Researcher: A phenylalanine stands out on a helix of the target, a phosphotransferase from Dermacoccaceae, between greasy and acidic neighbors. We start with a 63-residue minibinder.

Target: MTDERGRLFVITGIQASGKTTVGTALAKTLTKSVFIDGDTIGGFVVSGREMMTRPPTQEAIEQLLFRYVGALVVADTYRTAGFDAVIADNIYGDYLIDFLELAHPEPVHLVMLNPSKDTVALREMERGKDSYRDGFTIESLWDTVEFATKRVGLWLDNSHLTVAETVMEILRRQPEAAVEYDG

Starting binder: LREFFYALFGVAKGNPKKEQQAKDRARSVISFFQKRLERVDLEDGEEERINDFIDFLEELLKN

The predicted pose of the binder on its target:
Amino acid sequence: MTDERGRLFVITGIQASGKTTVGTALAKTLTKSVFIDGDTIGGFVVSGREMMTRPPTQEAIEQLLFRYVGALVVADTYRTAGFDAVIADNIYGDYLIDFLELAHPEPVHLVMLNPSKDTVALREMERGKDSYRDGFTIESLWDTVEFATKRVGLWLDNSHLTVAETVMEILRRQPEAAVEYDG
Amino acid sequence: LREFFYALFGVAKGNPKKEQQAKDRARSVISFFQKRLERVDLEDGEEERINDFIDFLEELLKN
């Protein structure tokens, strides 16, 4: 085994942006990889779970931060064993800075999926899910990403890309995704 | 979370570079939560949980 870890990819975006589908597809193209869904890590809280709302409770924020730590450490474990790791989670707004600080000093390959509001609405309807409730709207979260999230890493408008095309863009433009936090 | 850190340190054992990388993650998490303890808007019980987690990580680093 070499001394080098596997790579860390982080695919973020609002609900219905395609992050889980793209993250899974990306992981499947890599020779040796794991896919880590932040929702799965969050689901380990089986009692006392506090979901994010608008405004959020401090307990919900604490659980979100532990969720980010959990995803990073699981990724580190597999990366130490030579696997590339792909995390998909809701990492935007001020929480992007929190996530990057927790990931410091190692660089991450950060990808923000940033489709149009109309594309998100269509994809949400097509999924048959109701992910936009508890004070969250497509417009509010889209605006948070666009106007209140630090513009680092690779930002892809995947409105007109297939899943396969999106994965190819991530791989082709991988150096643009590299982020190092100056903490 | 504790079991995740045990697994990470276990898989890194015996390789000094990988051991340092595991320790770097723990140190970054400690630093982050130490800053969070300075917030005035922490809820009851959060401070205790954060301190317990930091204590766990600091003990883990002593190895």

Modeller: That is the target's F66. Every structure here, and every verdict on whether binding rises, falls or holds, comes from computation rather than measurement. Each trial is compared with the incumbent, the best design so far.

Researcher: The first change is E43->S. This binder loop glutamate rests on the target's Q58 and hydrogen-bonds to its backbone, near E59.

Modeller: It ranks better and becomes the incumbent. Serine makes no lasting contact, while the binder's L42 settles against Q58. Removing a negative charge near E59 probably eases repulsion.

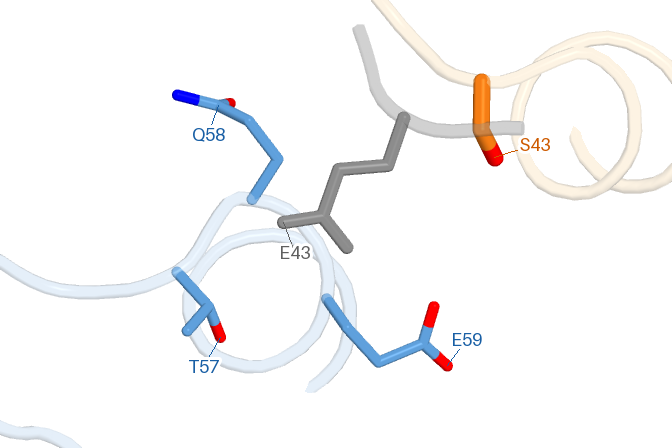
E43->S beside target T57, Q58 and E59, with the old side chain gray, the new one orange and target residues blue. Each close-up shows one of several predicted models, with close polar atoms joined by dashes; the text follows the consensus of the predictions, so the two can differ.

Researcher: What about F5->E? That helix 1 ring lies on the target's V69 and V73.

Modeller: The calculation strongly disfavors it, and no reliable binding pose emerges. Burying a charge against valines is likely costly.

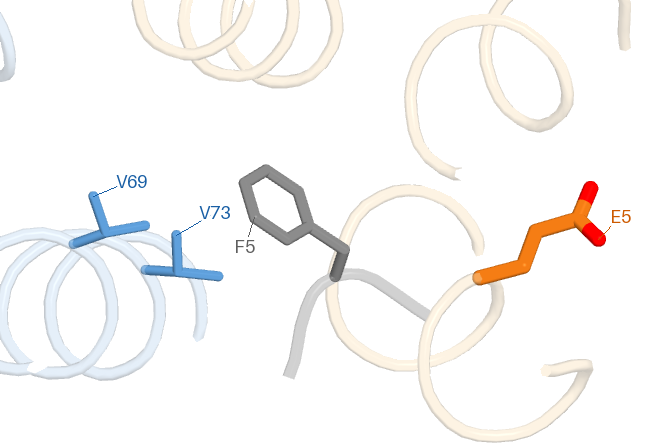
F5->E near target V69 and V73, with the variant laid onto the earlier pose.

Researcher: Take L8->P/R25->F. L8, in helix 1, touches the target's V73 and D76. R25, in helix 2, forms a salt bridge with D76 and hydrogen-bonds to the backbone of L102 and A103.

Modeller: The pair ranks far worse, with no trustworthy placement of the binder. Proline could disrupt the helix, and phenylalanine cannot make arginine's polar bonds, but their effects are inseparable here.

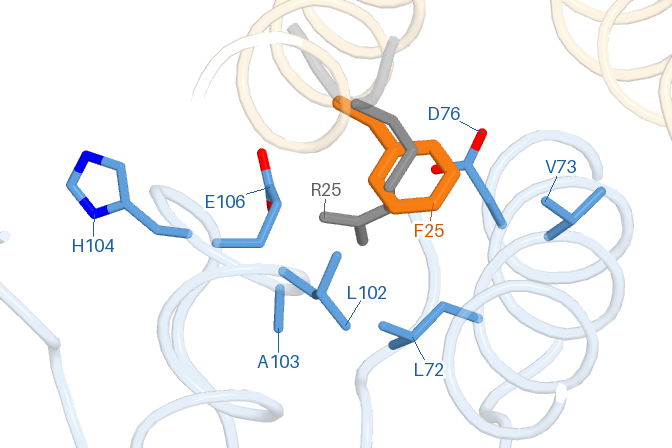
R25->F among target residues including D76, L102 and A103.

Researcher: And F5->E/R49->A? Besides replacing the ring on the valines, this removes a helix 3 arginine paired with the target's E59 and E62.

Modeller: It is computed to be highly unfavorable. Neither new residue holds a contact, and the binder's L1 leaves the target's F66 and V69. F5->E was damaging alone, so this says little about alanine.

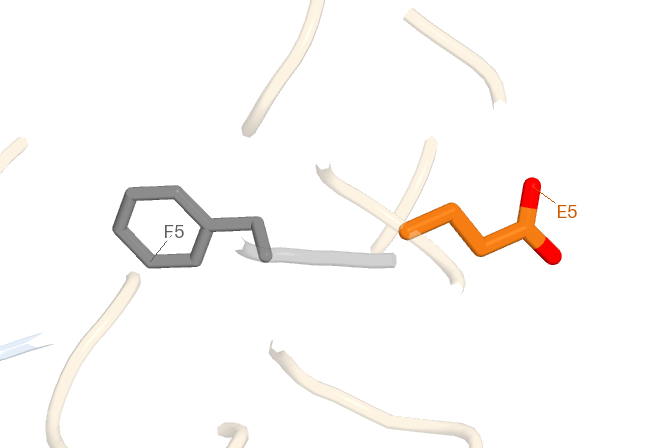
F5->E with the old binder laid onto the new pose, no target residue being close enough to draw.

Researcher: How does F4->L fare? This helix 1 residue meets the target's F44, G70, V73 and V74.

Modeller: It ranks about level, so F4 stays. Leucine misses F44 but keeps the rest, suggesting that hydrophobic coverage matters more here than an aromatic ring.

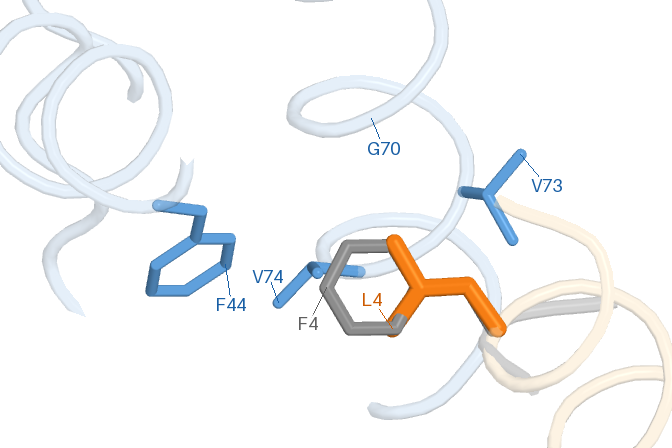
F4->L beside target F44, G70, V73 and V74.

Researcher: Consider R49->Y, at the arginine bridging to the target's E59 and E62.

Modeller: The calculation is essentially indifferent, and R49 remains. Tyrosine hydrogen-bonds to E59 and leans on F66, while the binder's R36 pairs with E62. These contacts may offset the lost salt bridges.

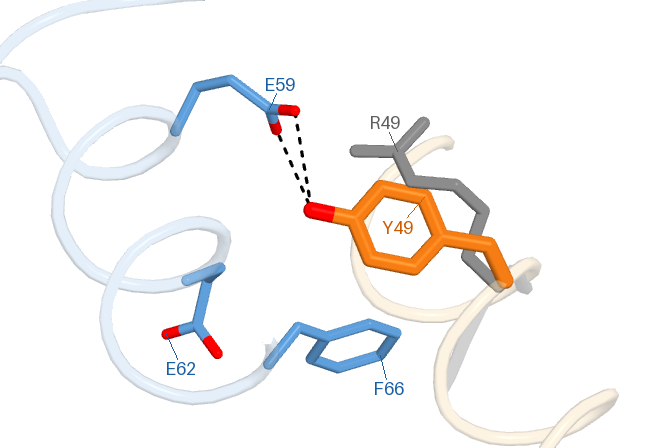
R49->Y beside target E59, E62 and F66.

Researcher: What of A12->I? This helix 1 alanine only grazes the target's T80.

Modeller: That ranks much worse. Isoleucine presses on T80, but the binder's V11 loses the target's T77. The extra bulk may displace the helix, though these small contact shifts hardly explain so large a drop.

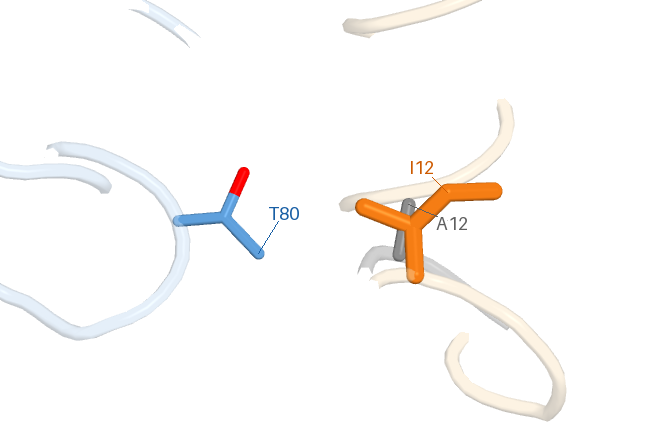
A12->I beside target T80.

Researcher: Take L1->E/S28->N. The binder's terminal leucine sits on the target's F66 and V69, and S28, in helix 2, hydrogen-bonds to the backbone of H104.

Modeller: The ranking barely moves, and neither change is kept. Glutamate retains F66 but loses V69, while asparagine bonds to the backbone of E101, L102 and H104. A gain could be masking a loss, or both could be neutral.

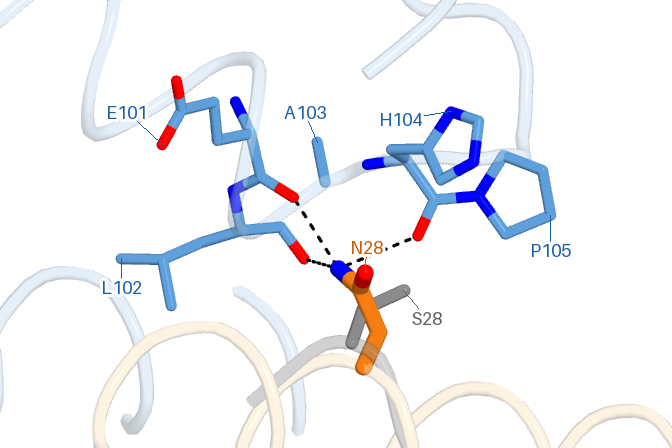
S28->N beside the target stretch from E101 to P105.

Researcher: And L1->Y, replacing that same leucine on F66 and V69?

Modeller: It is disfavored by the calculation. Tyrosine touches the target's F66 and G70 but gives up V69. A rigid ring may fit this spot less well than a flexible chain.

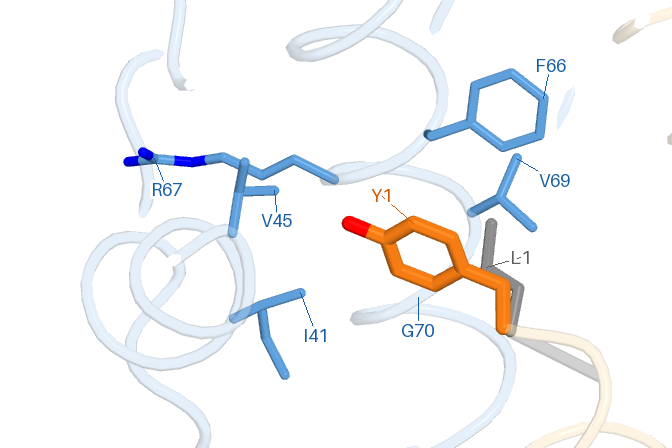
L1->Y among target residues including F66, V69 and G70.

Researcher: How about F5->I/R36->N? F5 covers the target's V69 and V73, while R36, in helix 2, hydrogen-bonds to Q58 and lies along L65.

Modeller: Together they are computed to be very unfavorable. Isoleucine reaches only V73, and asparagine scarcely brushes L65. Both may be too short, but neither can be singled out.

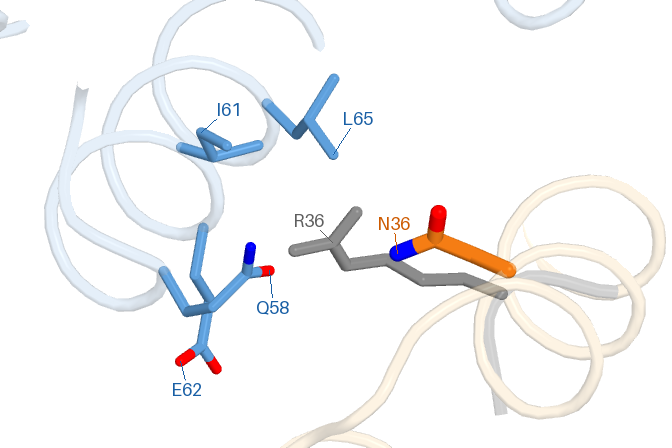
R36->N near target Q58, I61, E62 and L65.

Researcher: Consider L1->M/Q21->H. The leucine contacts the target's F66 and V69, and the helix 2 glutamine rests on R5.

Modeller: The calculation favors this pair, making it the incumbent. Methionine keeps F66 and V69 and adds G70, histidine stays on R5, and the binder's R25 gains a salt bridge to E106. Methionine's flexible reach is a plausible cause, but neither change is isolated.

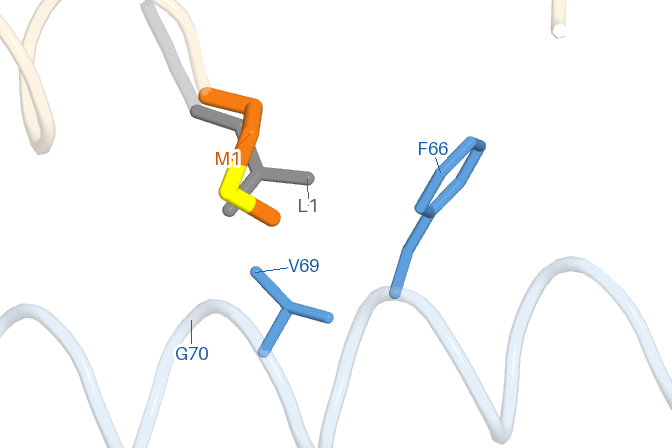
L1->M beside target F66, V69 and G70.

Researcher: What does S28->D do, where serine bonds to the target's H104 backbone?

Modeller: It ranks far worse. Aspartate loses that bond and only skims H104 and P105, and the binder's R25 parts from L72 and E106. Unlike serine and asparagine, aspartate has no side-chain hydrogen to donate to backbone carbonyls, and the target's nearby E101 may repel it.

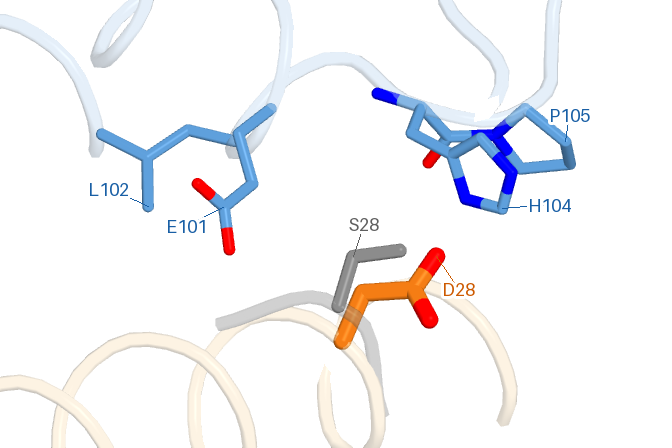
S28->D beside target E101, L102, H104 and P105.

Researcher: And M1->H, with methionine now spanning the target's F66, V69 and G70?

Modeller: This is strongly disfavored by the calculation. Histidine touches F66 and V69 and bonds to the F66 backbone, but misses G70. As with tyrosine, a polar ring seems ill-suited, although the contacts leave the size of the penalty unexplained.

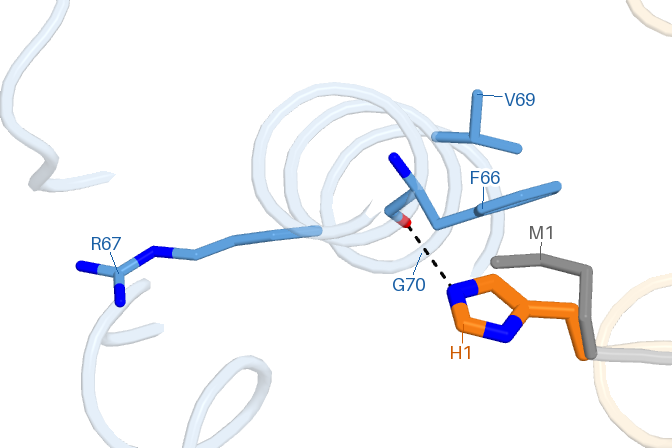
M1->H beside target F66, R67, V69 and G70.

Researcher: Take E46->I. This helix 3 glutamate sits near the target's E59 and E62.

Modeller: It is computed to be favorable and becomes the incumbent. Isoleucine nestles against Q58 and E62, and the binder's D41 and S43 make backbone hydrogen bonds to Q58. The binder's R36 releases Q58 and takes over E62 from R49. Trading charge repulsion for packing probably helps.

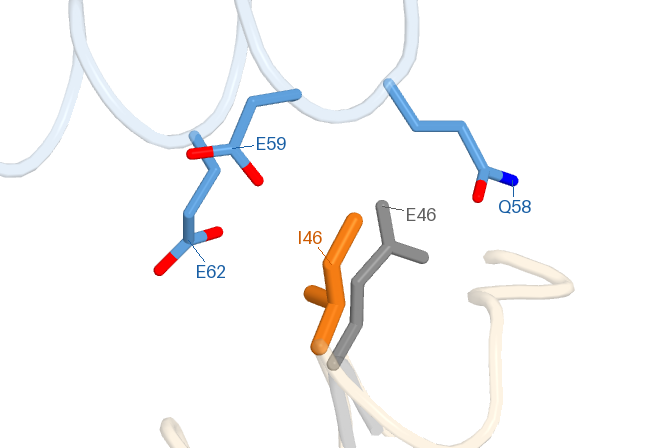
E46->I beside target Q58, E59 and E62.

Researcher: What about R25->E? The arginine pairs with the target's D76, touches L72 and bonds to the L102 and A103 backbone, though it lies near R79.

Modeller: The variant ranks far worse, so R25 stays. Glutamate loses those bonds and sits against D76, like charge on like. That apparently outweighs any relief near R79.

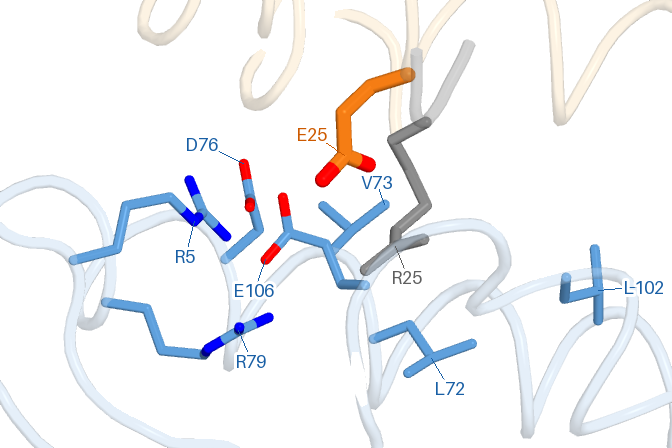
R25->E among target residues including L72, D76, R79 and L102.

Researcher: Which design is best overall?

Modeller: The one carrying L1->M/Q21->H/E43->S/E46->I. It ranks far better than the start, with a confidently predicted interface.

Final binder: MREFFYALFGVAKGNPKKEQHAKDRARSVISFFQKRLERVDLSDGIEERINDFIDFLEELLKN

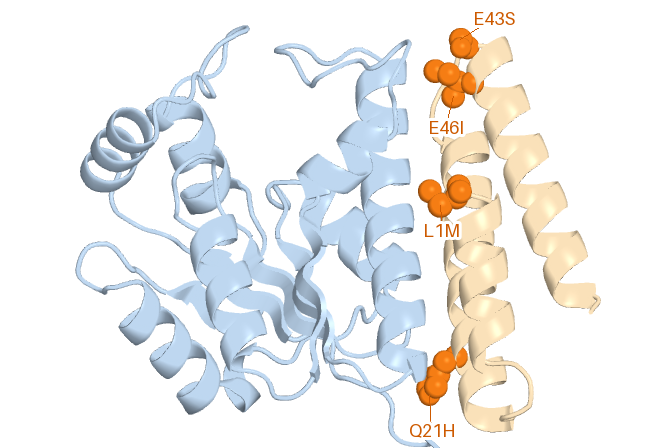
The final complex, with the target pale blue, the binder pale orange and side chains differing from the start as orange spheres.

Researcher: So what does this target want?

Modeller: The predictions favor hydrophobic cover over its F66, V69, G70 and V73. On the binder, that means a flexible chain such as methionine at position 1, phenylalanine or leucine at 4, and phenylalanine at 5. L8, F32, F33 and F53 extend the packing, though none is varied alone.

Around that patch, they favor arginine at binder position 25 for the target's D76 and nearby backbone, a neutral hydrogen-bond donor at 28, and uncharged residues facing Q58, E59 and E62, with serine at 43 and isoleucine at 46. Position 49 accepts arginine or tyrosine. They disfavor polar rings at 1, isoleucine's bulk at 12, and acidic side chains at 5, 25, 28, 43 and 46.